# Antibody Mutations Against a Bacterial PilZ Domain

The target is a bacterial PilZ domain-containing protein: MGNQRESRRCRRFPVKGGVIALDSVYGEIIDMSFGGLSFRYTAYDDMTTEPAEFGIIFGGEELFFDNLPLTNVSDIVIDQEGDGAGEVRRRGMEFGNLVPEQVVTLARFIRQFSLEK

The starting antibody Fv, with heavy (H:) and light (L:) chains each numbered sequentially: VH: EVQLVESGGGLVQPGGSLRLSCAASGFTVSDYGMSWVRQAPGKGLEWVATISSGEGSTYYLDSVKGRFTISRDSSKNTLYLQMNSLRAEDTAVYYCAPSRYNPEGYWGQGTLVTVSS VL: DIQMTQSPSSLSASVGDRVTITCKASQNINKLLAWYQQKPGKAPKTLIYLAEYRATGVPSRFSGSGSGTDFTLTISSLQPEDFATYFCLQTRSNRFTFGQGTKVEIK

Computed backbone of the complex, before any changes:
């Protein structure tokens, strides 16, 4: 399940329509808070990923958020890809230190893409 | 504002050496994978070398491996390409850019390297 | 290495036309593909990330689609300032490869 302590410090909002990219890893954002996010991605056997410390978020066919400091918290298998693409995984991540402009942009992203009112 | 400024190009004889610099402002060069890309006169774009964001793993086009070295200096926010044993086919405009995700969609203006007897 | 094949190598079209450029990868690259625009005498400019997301300031007439091996850049209504050469780039591998380019000329 990821780090429950970080989840309890900030309310998590389920979201739809956002994608995060971290170097060669990318996937659909599942939820987001002011402290972190989780996303779903497909891992394949020959995937070469180096640790990425900064991510980029897309939404609505455009770049929404850049230079987002991130640290891995969890990475678990949640399904197997039926077409032979590999494992479907959920990665939980915690934000690093955000500058005020990033916090404002994060709030706008949550407002725009949250499934909750 | 994001800027990338390449320098260090010039006319050099075969077998000679040059060091290209790419000074970055508006973002931290070590936060992203960074690449050198070249374009010979009248030709398309050709990837040359990459240094990754994390531990700084390096990757090279086969024809330059062993002759070129990509590096960065975080204190100067600058990317370098050391080019040794230059050949006529290395003649090109050399650009620097983030490898996958450029926050502003930005490339430098390029610096011309001419290798000629 | 992953090879990228662009089609066509060049095209001529009128202002207002819908223009389609394709790029085919030699192996599955998922959506790890970018599109670039280069005008004569200028540095390249990023248009599209992850096959479909526009870079900052790119007009909405530019769109990208595709996944796997087949990718498309579409200009829905060609403008005079869109005269340029367009390149795809696979970004799955740290040994990046460009397509050969597509030159778009305005009639």
């Amino acid at each position: 399940m990821g780090n429950q302590r970080e989840s309890r410090r900030c309310r998590r909002f389920p979201v739809k329509g956002g994608v995060i990219a971290l170097d060669s890893v990318y996937g659909e954002i599942i939820d987001m808070s002011f402290g972190g996010l989780s996303f779903r991605y497909t891992a394949y056997d020959d995937m070469t990923t180096e640790p990425a410390e900064f991510g980029i978020i897309f939404g609505g066919e455009e770049l929404f958020f850049d230079n987002l400091p991130l640290t891995n918290v969890s990475d678990i298998v949640i399904d197997q890809e039926g077409d032979g693409a590999g494992e479907v995984r959920r990665r939980g991540m915690e934000f690093g230190n955000l500058v005020p402009e990033q916090v404002v942009t994060l709030a706008r992203f949550i407002r725009q893409f949250s499934l909750e009112k | 504002e994001v800027q990338l400024v390449e320098s260090g190009g010039g006319l050099v004889q075969p077998g000679g050496s040059l060091r290209l610099s790419c000074a970055a402002s508006g973002f931290t060069v070590s936060d992203y994978g960074m690449s050198w890309v070249r374009q010979a006169p009248g030709k398309g774009l050709e990837w040359v070398a990459t240094i990754s964001s994390g531990e700084g793993s390096t990757y090279y086009l086969d024809s330059v491996k062993g002759r070129f070295t990509i590096s960065r200096d975080s204190s100067k926010n600058t990317l370098y390409l050391q080019m040794n044993s230059l050949r006529a086919e290395d003649t090109a405009v050399y650009y620097c850019a983030p490898s996958r995700y450029n926050p502003e969609g930005y490339w430098g203006q390029g610096t011309l390297v001419t290798v000629s007897s | 290495d992953i090879q990228m094949t662009q089609s066509p190598s060049s095209l001529s079209a009128s202002v207002g036309d819908r223009v389609t450029i394709t790029c085919k990868a030699s192996q599955n690259i998922n959506k790890l593909l970018a599109w670039y625009q280069q005008k004569p005498g200028k540095a390249p400019k990023t248009l599209i990330y992850l096959a479909e997301y526009r870079a900052t300031g790119v007009p909405s007439r530019f769109s990208g689609s595709g996944s796997g091996t087949d990718f498309t850049l579409t200009i829905s209504s060609l403008q005079p300032e869109d005269f340029a050469t367009y390149f795809c780039l696979q970004t799955r591998s740290n040994r990046f490869t460009f397509g050969q380019g597509t030159k778009v000329e305005i009639k």

All structures and outcomes here come from computational prediction, and real binding may differ.

## 1. H:S52H and L:N30D

With H:S52H and L:N30D, the antibody is a better predicted binder than the starting design. In CDR-H2, serine only grazes target E50 (unprefixed residues are the target's). The longer histidine hydrogen-bonds to E50 and rests against D23, plausibly a good use of a polar ring between acidic side chains. In CDR-L1, position 30 trades contact with Y26 for faint touches on T42 and Y44.

The pose also shifts, and H:R100 loses its salt bridge to D23, so neither mutation can be credited alone. Both carry forward as the current lead.

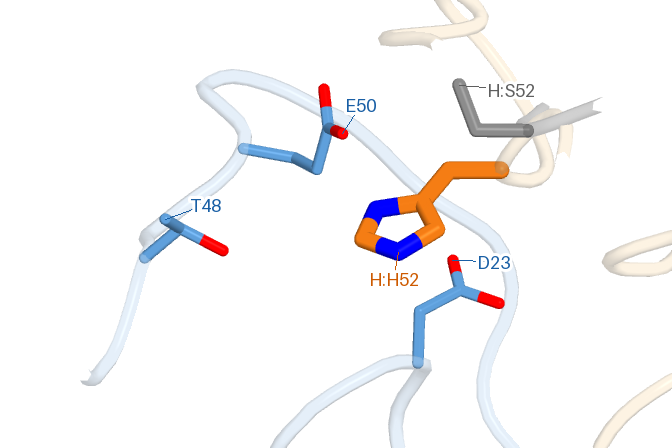
H:S52H beside D23, T48 and E50, with the old side chain gray, the new one orange and target residues blue. In every panel, a dashed line is a polar contact in that particular model; the description keeps to bonds found in a majority of the models.

## 2. H:D31N and H:G33S

The CDR-H1 pair H:D31N and H:G33S is computed to be unfavorable. Asparagine stays against F54 but lacks the aspartate's hydrogen bond to N67. Serine adds a hydrogen bond to D23, which glycine hardly reached, while H:H52 loses contact with that residue. A new bond can apparently cost existing ones nearby. Neither mutation is kept.

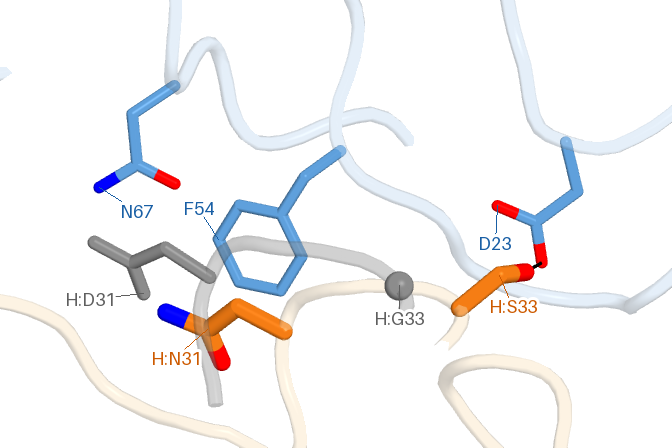
H:D31N and H:G33S with D23, F54 and N67.

## 3. H:S53K

H:S53K gives a far poorer predicted binder, one the model cannot place reliably. In the current lead, this CDR-H2 serine hydrogen-bonds to D23 through both backbone and side chain, and also to the F54 backbone. Lysine complements aspartate in charge, but is probably too long for such a close fit. The serine stays.

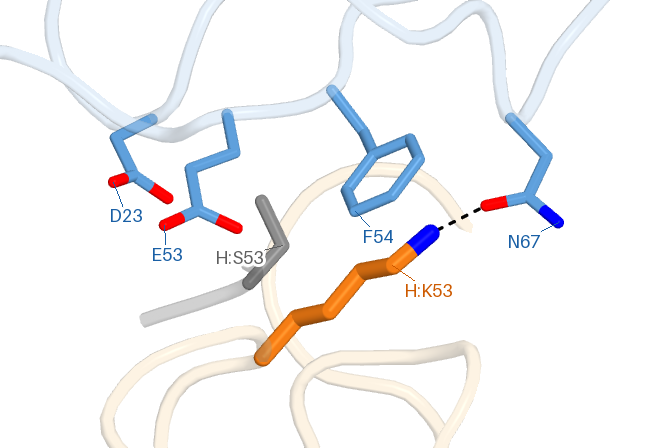
H:S53K near D23, E53, F54 and N67.

## 4. L:L32R

The modelled interface improves with L:L32R. Leucine at this CDR-L1 position lies against V25 and Y26. Arginine keeps the Y26 contact, extends to M47 and hydrogen-bonds to the T42 backbone. It likely suits the site because its hydrocarbon stem can pack while its polar tip reaches a carbonyl.

Elsewhere, H:H52 gains a hydrogen bond to S24, while H:S53 loses its bond to F54. L:R32 joins the current lead.

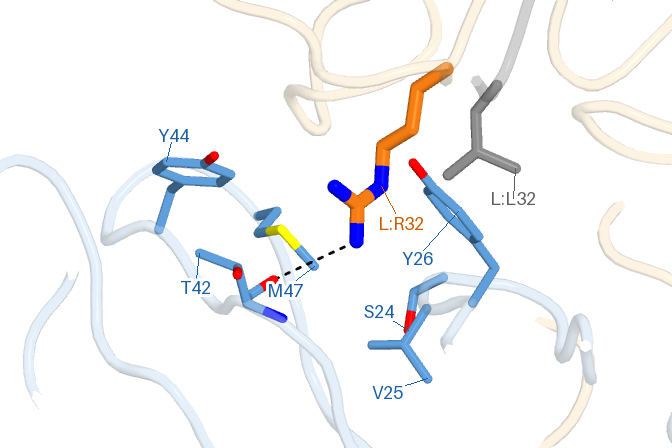
L:L32R among S24, V25, Y26, T42, Y44 and M47.

## 5. H:Y32H and H:S57N

Combining H:Y32H with H:S57N is markedly inferior by the score. Position 32 only skims D23 and D66 with either ring. The clearer change is in CDR-H2, where serine hydrogen-bonds to E50 and asparagine does not. Bonds from H:H52 to S24 and from L:N94 to D46 also disappear. Losing the serine may be the cause, but the pairing leaves that open. Both are dropped.

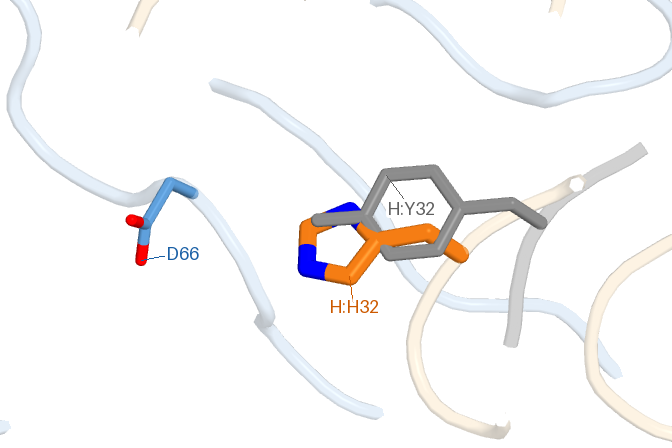
H:Y32H with target D66.

## 6. L:R92K

L:R92K is computed to be strongly unfavorable. In CDR-L3, arginine lies against Y44 and forms a salt bridge with D46. Lysine retains the charge, yet loses the bridge and scarcely meets Y44, and the pose shifts. This suggests that the reach and flat guanidinium group of arginine matter beyond charge. The current lead is unchanged.

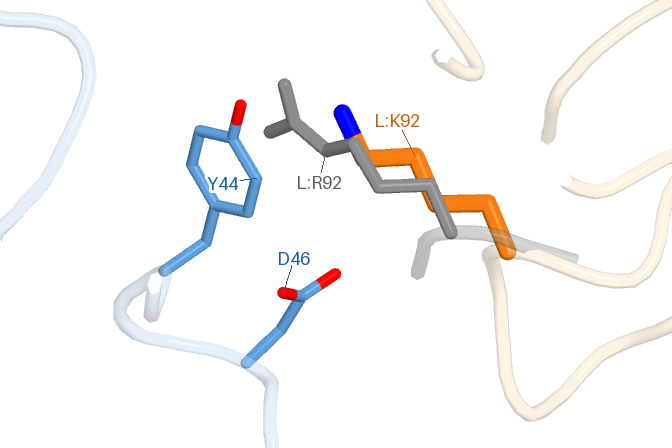
L:R92K beside Y44 and D46.

## 7. H:R100F and L:S93D

The modelled interface deteriorates sharply under H:R100F and L:S93D. In CDR-H3, phenylalanine still covers D23 and S24, but cannot reproduce arginine's salt bridge or its hydrogen bond to the D23 backbone. In CDR-L3, aspartate sits farther from D46 than serine did, as like charges might. Either change could hurt on this acidic surface, and neither is retained.

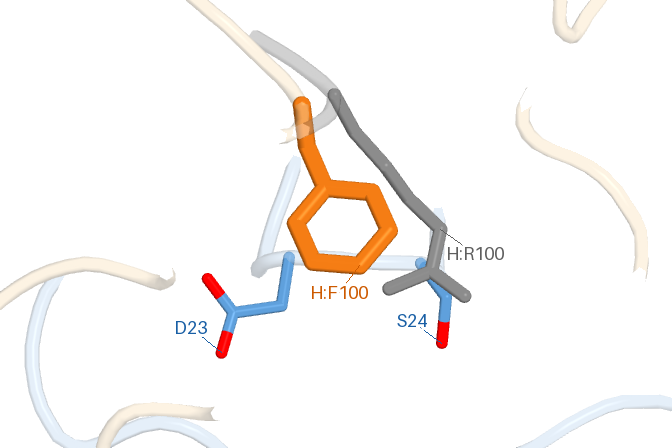
H:R100F with D23 and S24.

## 8. H:D31G

H:D31G makes a poorer predicted binder. Removing the side chain nearly abolishes contact with F54, and the hydrogen bonds from H:H52 to S24 and from L:R32 to T42 are lost too. Aspartate may help seat the antibody against F54, and glycine may also loosen the loop. H:D31 remains.

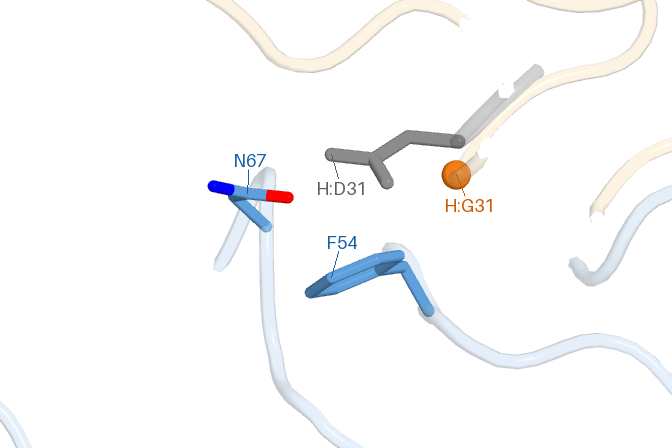
H:D31G near F54 and N67.

## 9. L:R92D

L:R92D is far inferior by the score, and no dependable binding arrangement emerges. The Y44 contact and D46 salt bridge depend on a long, positive side chain, whereas aspartate is short and would likely repel D46. This fits the reading of design 6, and arginine stays.

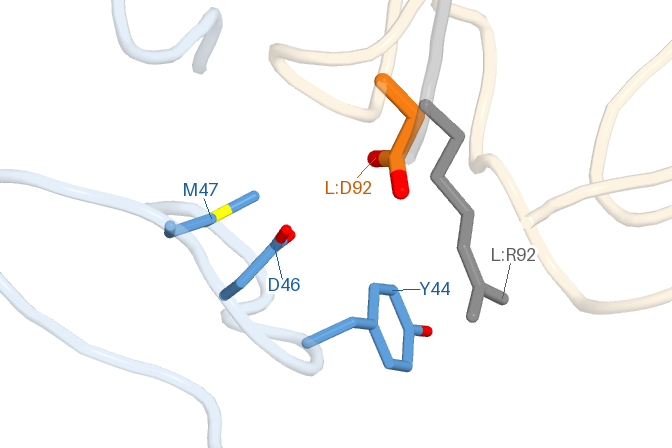
L:R92D with Y44, D46 and M47.

## 10. H:H52F and L:R92L

Together, H:H52F and L:R92L yield a much poorer predicted binder, whose placement is uncertain. Histidine fits among D23, T48 and E50 and hydrogen-bonds to S24, which phenylalanine's ring cannot do. Leucine cannot form the D46 salt bridge. Since other replacements of L:R92 are very costly alone, this design says little about position 52. Both are discarded.

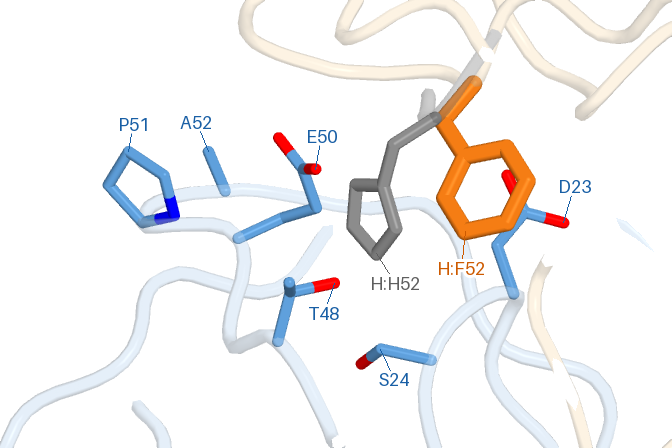
H:H52F among D23, S24, T48, E50, P51 and A52.

## 11. H:E55R and L:R32F

H:E55R with L:R32F is computed to be highly unfavorable. In CDR-H2, arginine removes a like-charge approach to E50, but settles against P51 without forming a salt bridge. Phenylalanine contacts V25 and Y26, as the original leucine did, giving up M47 and the T42 hydrogen bond. H:H52 also loses S24, T48 and E50. Any electrostatic relief seems outweighed, and the current lead stands.

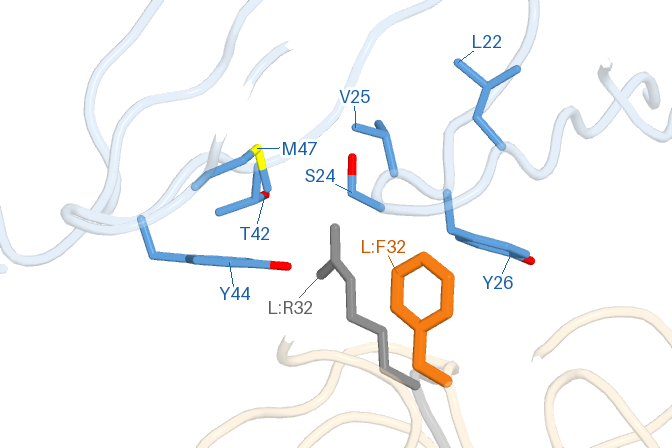
L:R32F with L22, S24, V25, Y26, T42, Y44 and M47.

## 12. H:S53R and H:R100L

The pair H:S53R and H:R100L scores as greatly inferior, leaving the model unsure how the antibody sits. Both original residues hydrogen-bond to D23. Arginine at 53 probably crowds the site, as inferred for lysine, and leucine at 100 cannot make the salt bridge. Their separate costs are unknown, and neither carries forward.

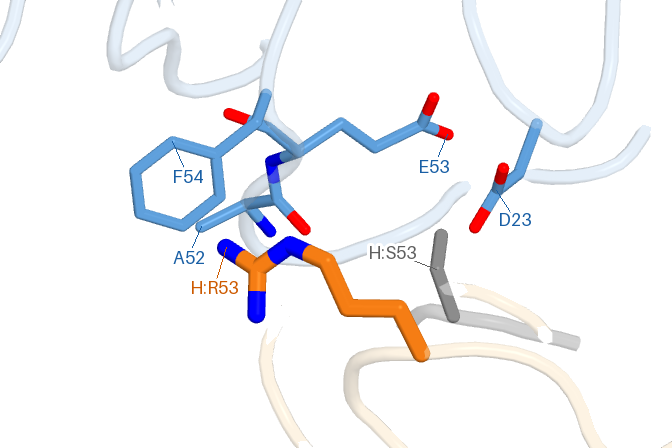
H:S53R near D23, A52, E53 and F54.

## 13. H:Y32S and H:E55G

H:Y32S and H:E55G are computed to be favorable. The tyrosine makes only marginal contact with D23 and D66, so shrinking it sacrifices little. Glycine removes the negative charge near E50, and neighboring H:G56 gains a backbone hydrogen bond to that glutamate.

Unlike the arginine in design 11, glycine adds flexibility and no bulk, which may let the loop settle. Neither mutation is tested alone, so that remains an inference. Both enter the current lead.

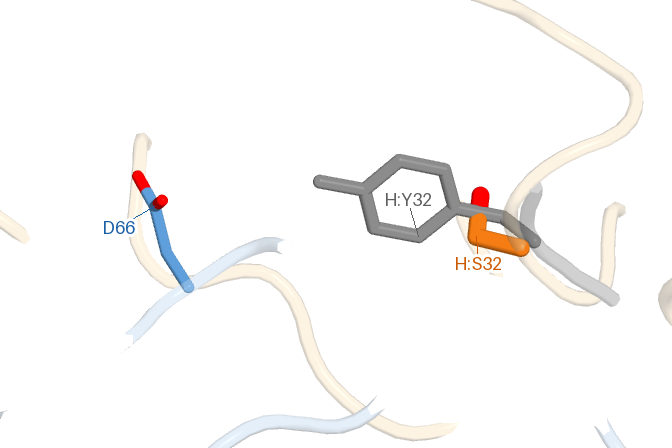
H:Y32S with target D66.

## 14. H:R100T and H:Y101W

With H:R100T and H:Y101W in CDR-H3, the modelled interface deteriorates. Threonine hydrogen-bonds to the side chain and backbone of D23, but gives up the salt bridge and the S24 contact. Tyrosine spans A21, D23 and I56 and bonds to the D23 backbone, whereas tryptophan keeps only I56. The larger ring apparently fits less well, though either mutation could be responsible. Both are set aside.

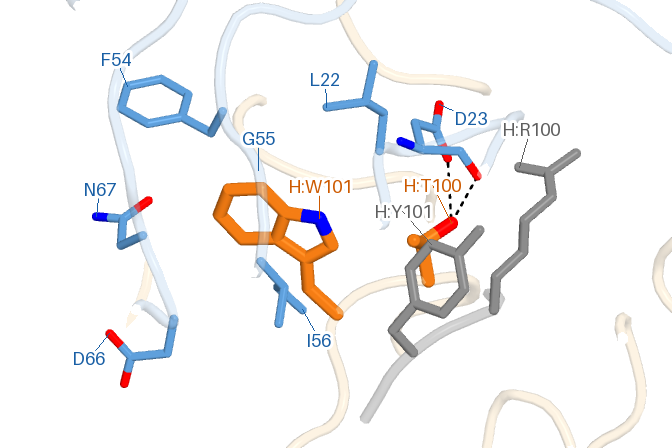
H:R100T and H:Y101W with L22, D23, F54, G55, I56, D66 and N67.

## 15. L:N94Y

L:N94Y produces a substantially poorer predicted binder. This CDR-L3 asparagine hydrogen-bonds to the backbone at D46 and T48 and nestles against M47 and T48. Tyrosine merely rests against D46. A compact amide seems better matched to this loop's exposed backbone than a bulky ring, and asparagine is retained.

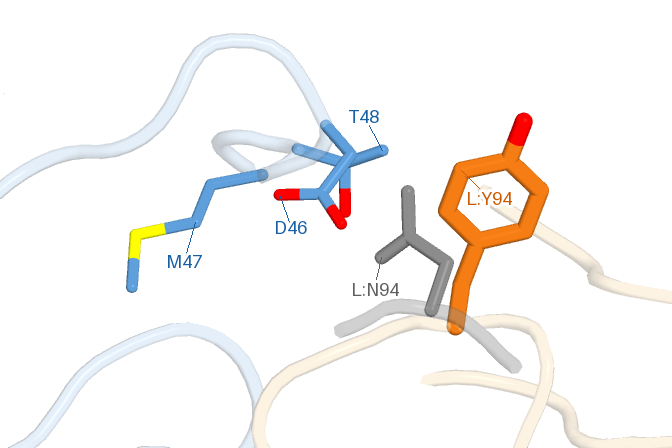
L:N94Y beside D46, M47 and T48.

## What the predictions favor

Design 13 is the best overall, carrying H:Y32S, H:S52H, H:E55G, L:N30D and L:L32R. It is a far better predicted binder than the start, with a confidently modelled interface.

Its sequences are: VH: EVQLVESGGGLVQPGGSLRLSCAASGFTVSDSGMSWVRQAPGKGLEWVATIHSGGGSTYYLDSVKGRFTISRDSSKNTLYLQMNSLRAEDTAVYYCAPSRYNPEGYWGQGTLVTVSS VL: DIQMTQSPSSLSASVGDRVTITCKASQNIDKRLAWYQQKPGKAPKTLIYLAEYRATGVPSRFSGSGSGTDFTLTISSLQPEDFATYFCLQTRSNRFTFGQGTKVEIK

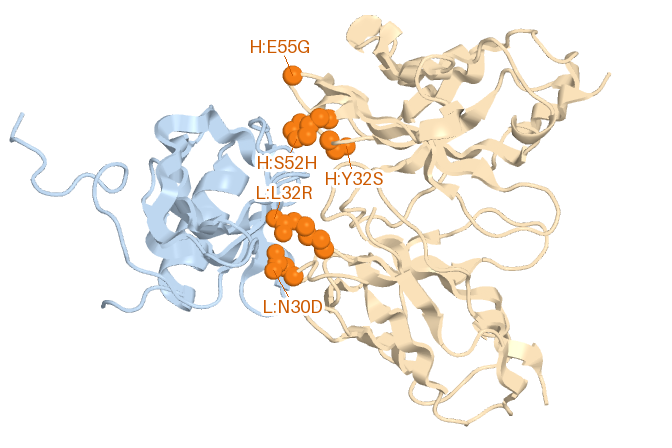
The final complex, with the target pale blue, the antibody pale orange and side chains that differ from the start as orange spheres.

Around D23, S24 and E50, the predictions favor well-fitted hydrogen-bond donors: histidine at H:52, small serines at H:53 and H:57, and arginine at H:100. Along the target's Y44 to T48 stretch, they favor arginine at L:92 for the D46 salt bridge and asparagine at L:94 for backbone bonds. Arginine at L:32 links Y26, M47 and the T42 backbone, while H:D31 covers F54 and H:Y101 covers A21 and I56.

The clearest preferences, each isolated by a single mutation, are at H:31, H:53, L:32, L:92 and L:94. The predictions discourage long side chains at H:53, a bulky ring at L:94, glycine at H:31 and any tested replacement of L:R92. More tentatively, they discourage acids beside E50 or D46 and nonpolar replacements for the donors. Even on this acidic surface, positive charge appears to help only where the side chain also fits.